Nanobody replacements at an interface with ketosteroid isomerase

The target was bacterial ketosteroid isomerase: MSTTPPVIQRFIAATNAGDTAAFLEAFTPDAFLSDWGRDFTGRDGIASWNETDNIGVQSKFRLLEVEPSGADAYRVRLAVSGNGYNGEGTMAFTLTGGRISRLVIS

The starting nanobody, numbered sequentially rather than by an antibody scheme, was: QVQLVESGGGLVQPGGSLRLSCAASGFTFSSYGMIWVRQAPGKGPEWIAYINSLGLIDRDDSTKGRFTISRDNAKNTLYLQMTSLKPEDTALYYCARKEFGGISEEYRGPGTQVTVSS

A model of the two together, with the target as the first chain:
């Protein structure tokens, strides 16, 4: 049985609510995000991605699957809709101290 | 059917400029993010610049401000303004619709060749 980490639940809820502050709080201050080789470092970099690719284009997520993929690592499949993307996608999360330290989207 | 068709490539001397265009049809262009990608012989694809549906821009650091992406939603057209061209910019340049975590062959154009040579 897979249990969705609370911070991943908060990441999804913040995105769906358009809550940028809650979205950024889900990440560690030095977190890394990669979207098909577009790399973003720290909360400032991730805020930029959030504006161009996520909350800024009204992304909505529906959780489809969560699988542990290592120590504090999770592979998450999502249904995505919005003004930039529509379909299913996979996110690979690494957590540190209950926050997202690494997010790879592919 | 989605169609993306690039134009504006060609042979140019080092230090020169080119403006690439990408004409889009078969989808609501204004609702999607668009990306320019280049591929040199023997190399993998390299994203160059991204522009979202609202006109916000993200660029790869490797071009260091020499390349500027823009869009004209009324004309369903994406642009790449290239300046200070160098021989290492020689590649096939293509536009694509950005998808979640990537692009697909279905939503990309065939490309336009840019050759920088004296």
């Amino acid at each position: 049985m897979s249990t969705t980490p609370p911070v991943i639940q908060r990441f999804i809820a913040a995105t769906n609510a358009g809550d940028t502050a809650a979205f950024l709080e889900a990440f560690t201050p030095d977190a890394f995000l990669s979207d098909w080789g577009r790399d973003f470092t720290g909360r400032d970099g991730i805020a930029s991605w959030n504006e161009t690719d996520n909350i800024g284009v009204q992304s909505k997520f529906r959780l489809l699957e969560v699988e542990p993929s290592g120590a504090d690592a999770y592979r998450v499949r999502l249904a995505v809709s919005g003004n930039g993307y529509n379909g299913e996608g996979t996110m690979a999360f690494t957590l540190t101290g209950g926050r997202i330290s690494r997010l790879v989207i592919s | 059917q989605v169609q993306l068709v690039e134009s504006g490539g060609g042979l140019v001397q080092p230090g020169g400029s080119l403006r690439l265009s990408c004409a889009a049809s078969g989808f609501t262009f204004s609702s999607y993010g668009m990306i320019w990608v280049r591929q040199a012989p023997g190399k993998g694809p390299e994203w160059i610049a991204y522009i979202n549906s609202l006109g916000l821009i993200d660029r790869d650091d490797s071009t260091k401000g020499r390349f500027t992406i823009s869009r004209d939603n009324a004309k369903n057209t994406l642009y790449l303004q290239m300046t200070s061209l160098k021989p290492e910019d020689t590649a096939l340049y293509y536009c694509a619709r950005k998808e979640f975590g990537g692009i697909s062959e279905e939503y990309r154009g065939p490309g336009t060749q840019v050759t920088v040579s004296s």

All structures and binding outcomes here were predicted by computation, and none was measured.

The first mutant changed the nanobody from L to I at position 56, E to Q at 99 and E to A at 106. L56, in CDR2, had rested against target E51; in CDR3, E99 had grazed target Y85 and E106 had no steady partner. The mutant was predicted to destabilize the complex greatly, so the starting design remained the incumbent, the best so far. Q99 leaned on target Y85, but I56 only brushed target E51 and T52, perhaps because its earlier branching fitted poorly.

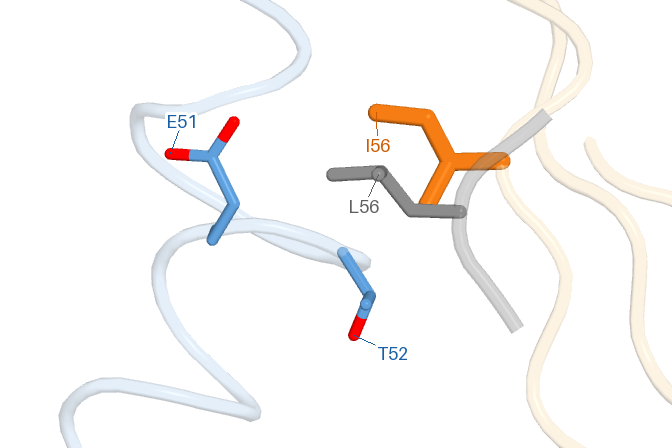
L to I at position 56 near target E51 and T52, with the old side chain gray, the new orange and the target blue. Dashes in these pictures mark polar contacts in a single prediction; some don't hold up in repeat predictions, and the text doesn't count them.

Next came S to Y at position 53, D to E at 58 and G to I at 101. S53 had hydrogen-bonded to the backbone of target N83, D58 had formed a salt bridge with target R38, and G101 had skimmed target D35, W36, I105 and S106. Strong destabilization was predicted. No reliable pose emerged, though bulk replacing two small residues may have crowded the interface.

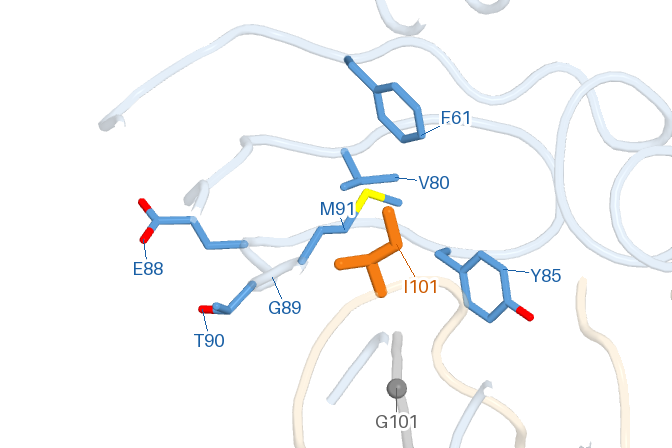
G to I at position 101, overlaid on the incumbent's pose, with target F61, V80 and Y85.

Another mutant combined Y to W at position 50, K to R at 98 and I to M at 103. Y50 had lain against target R38 and hydrogen-bonded to target D53, K98 had paired with target D35, and I103 had touched target W36. These replacements were predicted to destabilize the complex severely. The pose was too uncertain to show why, although each kept its chemical class.

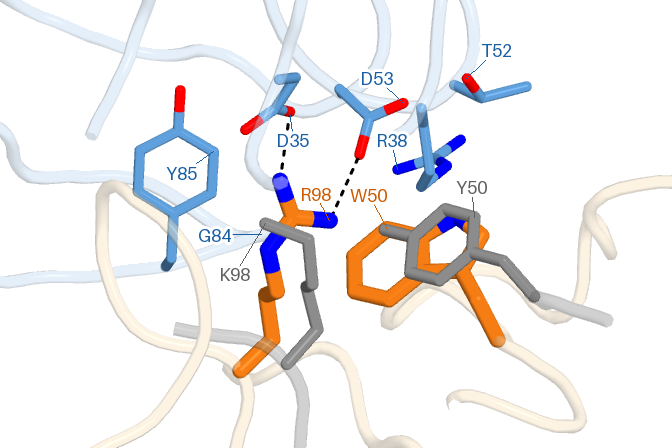
K to R at position 98 and Y to W at 50, with target D35, R38 and D53.

S to D at position 31, in CDR1, was tried with L to I at 54 and L to K at 56. S31 had brushed target N83 and G84, L54 had grazed target G56, and L56 had rested on target E51. The complex was predicted to be destabilized. K56 did form a salt bridge with target E51, but such pairs may barely repay the cost of shedding water.

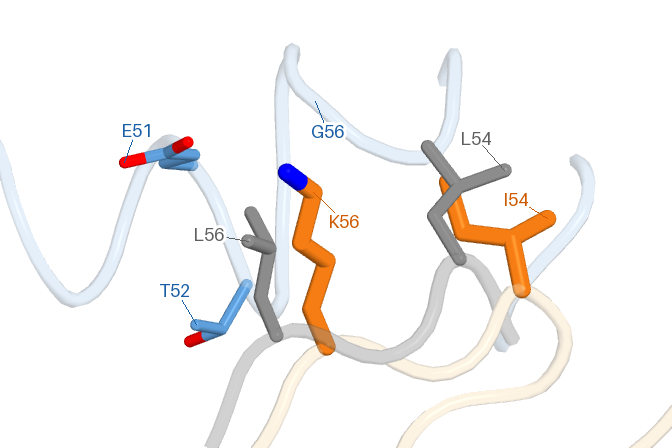
L to K at position 56 and L to I at 54, with target E51, T52 and G56.

The next replacements were L to T at position 56, D to Y at 58 and F to Y at 100. L56 and D58 had met target E51 and R38, while F100, in CDR3, had occupied a largely hydrophobic target pocket including V80, Y85, M91 and I105. The prediction was a large destabilization. Without a dependable pose, a buried hydroxyl or a lost salt bridge remained only possible causes.

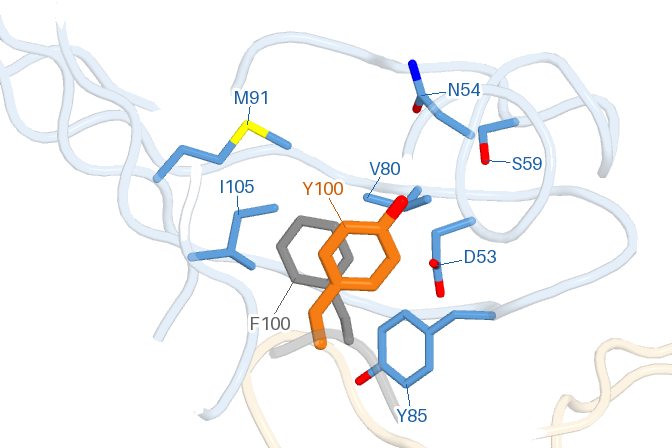
F to Y at position 100, with target V80, Y85, M91 and I105.

Y to R at position 50 was paired with G to D at 101. Y50 had engaged target R38 and D53, and G101 had sat near target D35. This pair was predicted to destabilize the complex sharply. The nanobody could not be placed reliably, but like charges near target R38 and D35 may have caused repulsion.

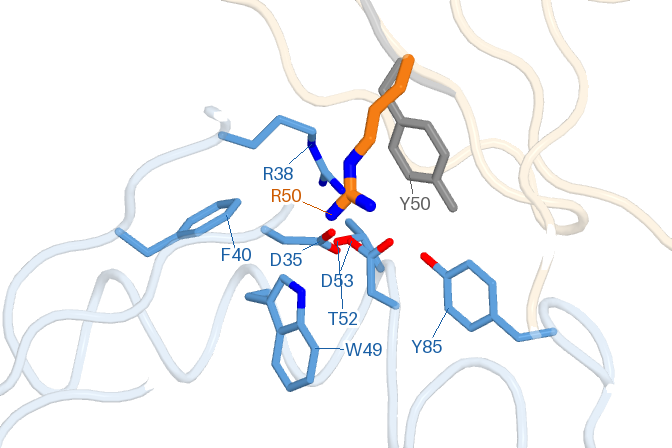
Y to R at position 50, overlaid on the incumbent's pose, with target D35, R38 and D53.

Still on the starting design, I to S at position 57 accompanied D to Q at 58. I57 had lacked a steady partner, and D58 had paired with target R38. The mutant was predicted to stabilize the complex and became the incumbent, carrying both replacements forward. S57 made no lasting contact, but Q58 hydrogen-bonded to target R38, S48 and T52 and lay against target F40. A longer, neutral side chain that both donates and accepts hydrogen bonds probably suited this polar patch, though neither replacement was tested alone.

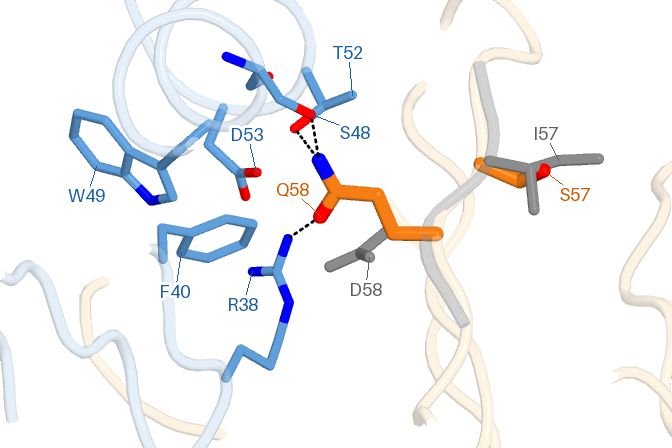
D to Q at position 58 and I to S at 57, with target R38, F40, S48 and T52.

Then came S to D at position 31, L to Q at 54 and F to W at 100. S31 had skimmed target N83 and G84, L54 had grazed target G56, and F100 had contacted target V80, G89, M91 and I105. Stabilization was predicted, and all three entered the incumbent. D31 stayed peripheral, while Q54 hydrogen-bonded to the target's Q58. W100 kept the pocket contacts, also reached target F61 and Y85, and hydrogen-bonded to the backbone of target T90. Its larger ring and NH group plausibly fitted the pocket better, although the credit could not be divided.

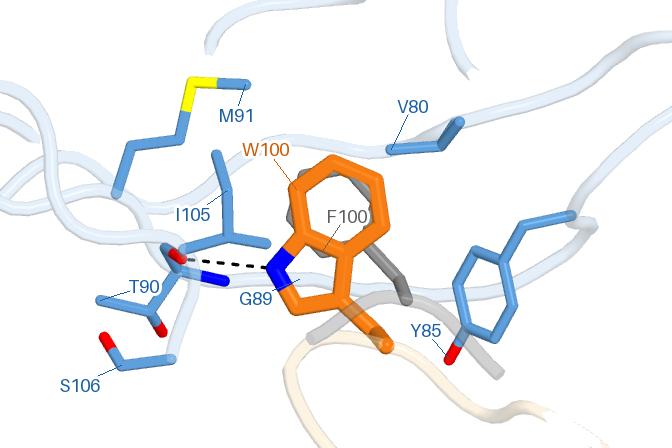
F to W at position 100, with target V80, Y85, T90 and M91.

The new incumbent received D to Y at position 31, N to S at 52 and E to R at 99. D31 had brushed target N83 and G84, N52 had hydrogen-bonded to the backbone of target T52, and E99 had grazed target Y85. Together they were predicted to destabilize the complex greatly. The pose was unresolved; serine may have been too short to keep the backbone bond.

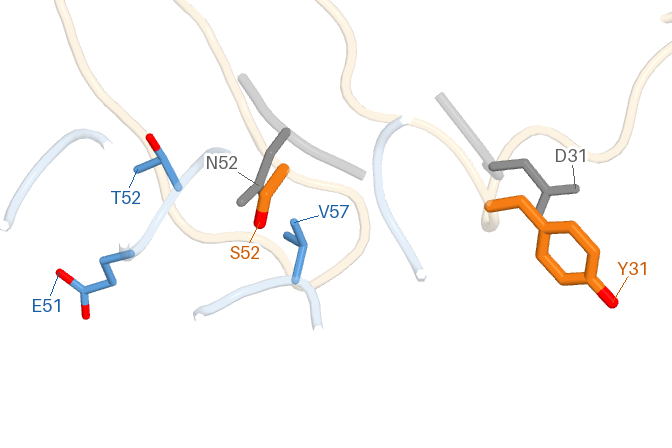
N to S at position 52 and D to Y at 31, with target E51, T52 and V57.

K to H at position 98 and W to Q at 100 altered the residues that had paired with target D35 and filled the pocket. Severe destabilization was predicted, with no trustworthy pose. Mostly neutral histidine would probably lose the salt bridge, and polar glutamine would poorly match the hydrophobic lining.

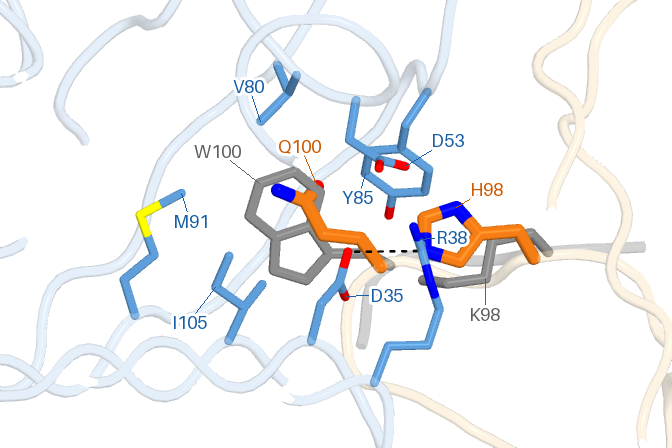
W to Q at position 100 and K to H at 98, with target D35, V80 and M91.

W to F at position 100 was combined with G to E at 102. W100 had filled the pocket, and G102 had lightly touched target D35 and W36. This mutant was predicted to destabilize the complex strongly. F100 lacked the contact with target F61 and the bond to target T90. Nanobody Y50 regained a hydrogen bond to target D53, but framework W47 left target G37. A smaller ring and an acid near target D35 may both have contributed.

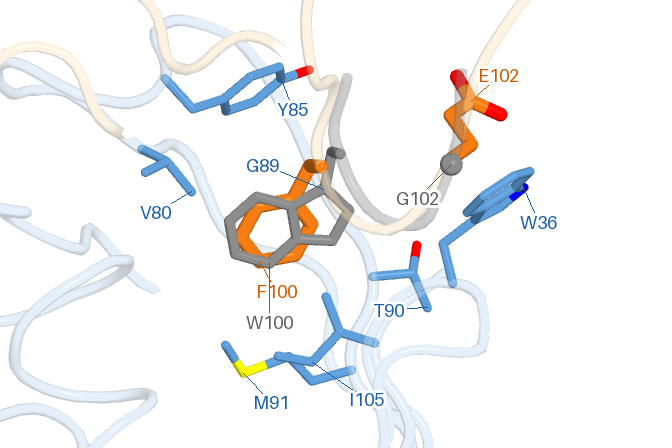
W to F at position 100 and G to E at 102, with target W36, Y85 and T90.

Another mutant carried Y to R at position 50, G to D at 101 and I to L at 103. Y50 had leaned on target R38, G101 had skirted target D35, and I103 had met target W36. A large destabilization was predicted. No clear pose formed, and charge repulsion was again a plausible cause.

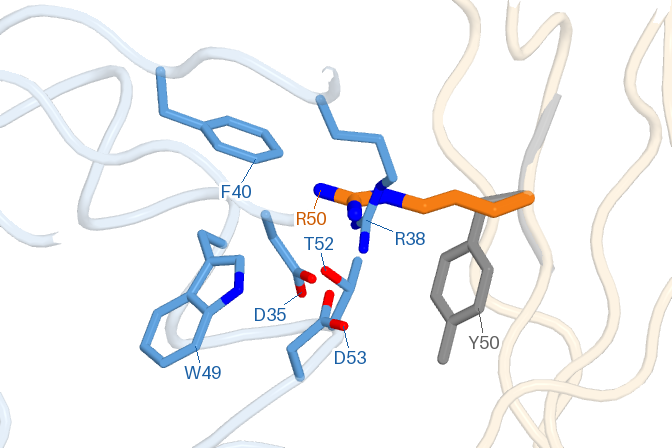
Y to R at position 50, superimposed on the incumbent's pose, with target R38, F40 and D53.

Y to Q at position 50 came with Q to Y at 54 and I to M at 103. The old residues had contacted target R38, Q58 and W36, respectively. The set was predicted to destabilize the complex heavily. Its placement was uncertain, but losing the aromatic face against target R38 may have mattered.

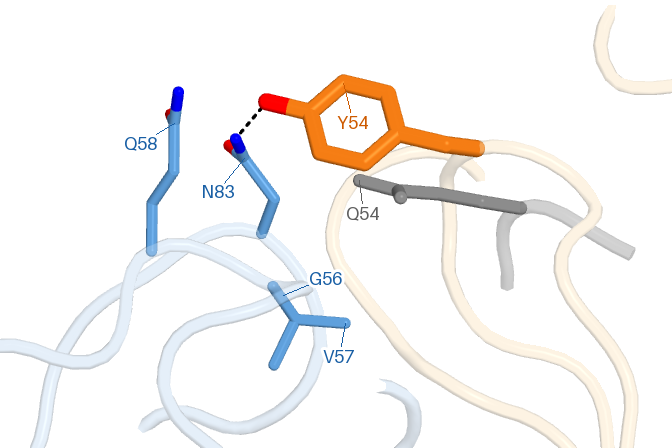
Q to Y at position 54, with target G56, V57 and Q58.

Within CDR2, Y to R at position 50 joined Q to Y at 58. Both old residues had touched target R38, and nanobody Q58 had also bonded to target S48 and T52. The prediction was strong destabilization, without a credible pose. Arginine may have repelled target R38, and a rigid ring probably could not reproduce the amide's bonds.

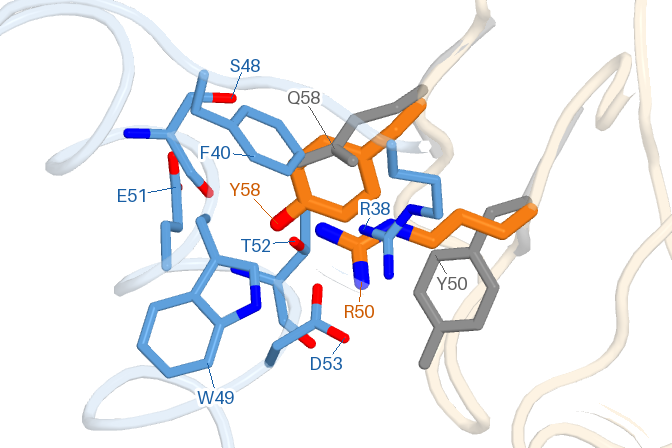
Q to Y at position 58 and Y to R at 50, overlaid on the incumbent's pose, with target R38, S48 and T52.

Q to N at position 54 and W to M at 100 changed the partner of target Q58 and the pocket's occupant. They were predicted to destabilize the complex. The shorter N54 bonded to the backbone of target G56 instead. M100 kept most pocket contacts but lost target F61 and the bond to target T90, suggesting that a flexible hydrophobic chain only partly substituted for tryptophan.

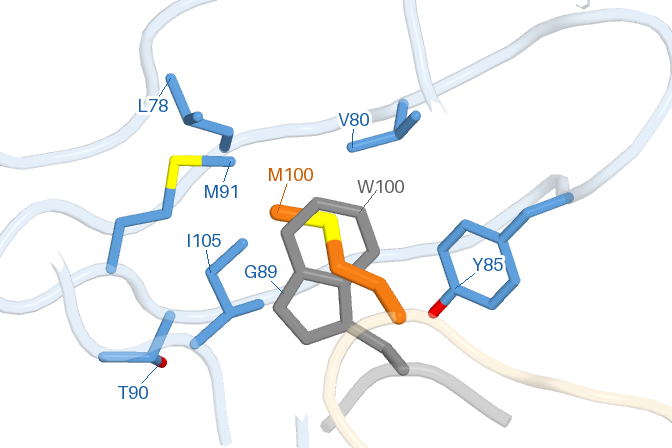
W to M at position 100, with target V80, Y85, M91 and I105.

Next were D to N at position 31, W to T at 100 and I to M at 103. D31 had brushed target N83 and G84, W100 had filled the pocket, and I103 had rested on target W36. The complex was predicted to be greatly destabilized. No pose was dependable, but threonine was probably too small for the pocket.

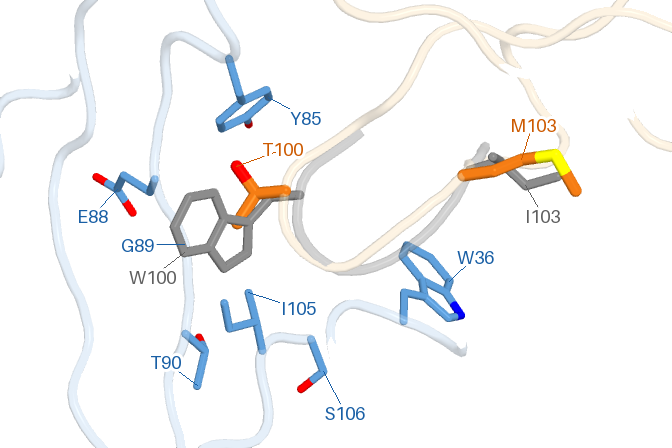
W to T at position 100 and I to M at 103, with target W36, Y85 and I105.

Q to S at position 54 was tried with G to E at 102. Q54 had bonded to target Q58, and G102 had grazed target D35 and W36. Sharp destabilization was predicted. S54 held no steady contact, presumably for lack of reach. E102 only brushed target W36, and nanobody W47 lost target G37, hinting at a shifted fit.

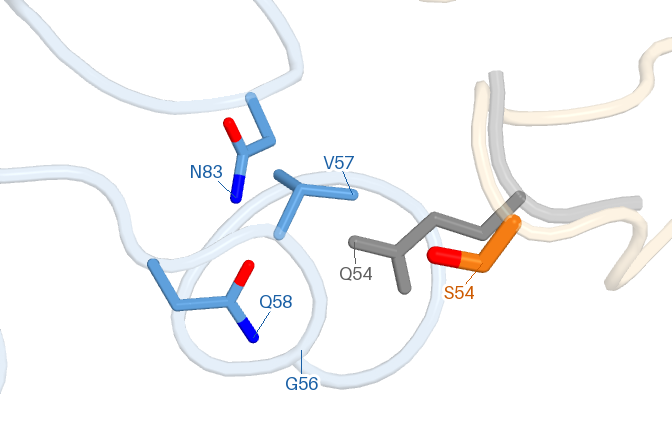
Q to S at position 54, with target G56, Q58 and N83.

Q to D at position 58 accompanied G to E at 102. Nanobody Q58 had bonded to target R38, S48 and T52, and G102 had skimmed target D35 and W36. The pair was predicted to destabilize the complex. D58 traded that network for a salt bridge to target R38, close to the like charge of target D53. E102 settled on target W36, but framework V37 and W47 lost contacts with target W36 and G37, respectively. These losses apparently outweighed gains that included a salt bridge from nanobody R59 to target D44.

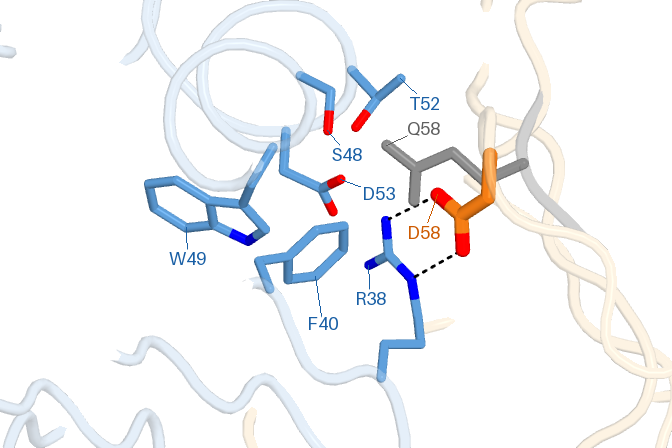
Q to D at position 58, with target R38, S48, T52 and D53.

Q to D at position 58 and W to F at 100 restored the starting residues at the polar patch and the pocket. Destabilization was predicted, and the incumbent stayed. D58 again paired with target R38 near target D53, while F100 missed target F61 and the bond to target T90. Fewer hydrogen bonds and a less filled pocket were the likely reasons.

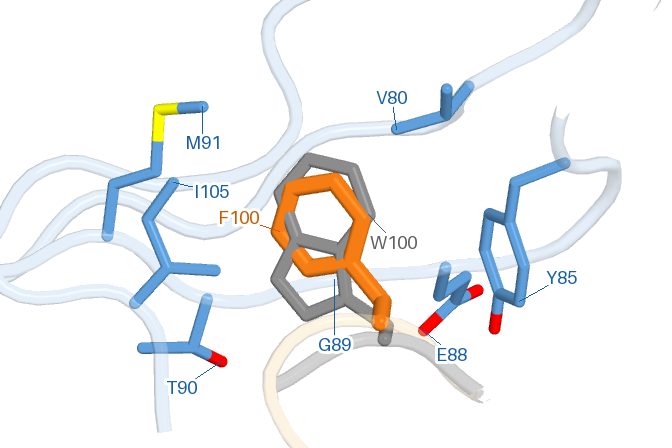
W to F at position 100, with target V80, Y85, T90 and I105.

The best design carried S to D at position 31, L to Q at 54, I to S at 57, D to Q at 58 and F to W at 100. It had a confidently modelled interface and was predicted to stabilize the complex greatly relative to the start.

Its sequence was: QVQLVESGGGLVQPGGSLRLSCAASGFTFSDYGMIWVRQAPGKGPEWIAYINSQGLSQRDDSTKGRFTISRDNAKNTLYLQMTSLKPEDTALYYCARKEWGGISEEYRGPGTQVTVSS

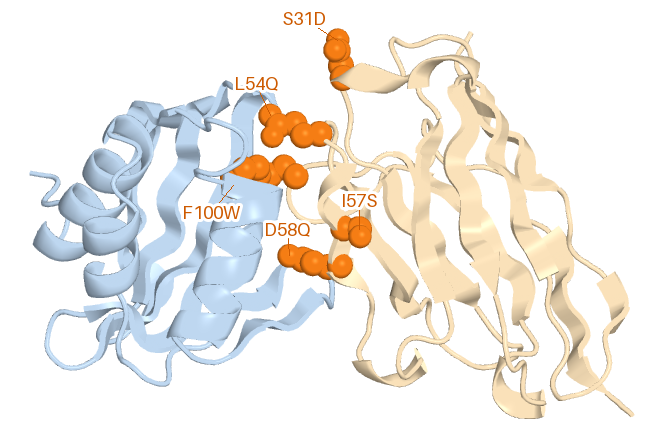
The whole final complex, with the target pale blue, the nanobody pale orange and the replaced side chains as orange spheres.

The predictions favored a large aromatic residue with a hydrogen-bond donor, tryptophan, at nanobody position 100, filling the target pocket of F61, V80, Y85, M91 and I105. They also favored long, neutral amides: glutamine at 58 for target R38, S48 and T52, and at 54 for target Q58. Around these, the best nanobody kept aromatic Y50 against target R38, positive K98 beside target D35, and small, polar N52 and S53 bonded to the target backbone. Its hydrophobic I35, V37, W47 and I103 surrounded target W36.

The predictions disfavored mutants with smaller or polar residues in place of W100, arginine at 50, or bulky or acidic side chains in place of the glycines at 101 and 102. A new salt bridge was no guarantee of predicted stabilization. Because every mutant combined replacements, each preference for a single position remained an inference.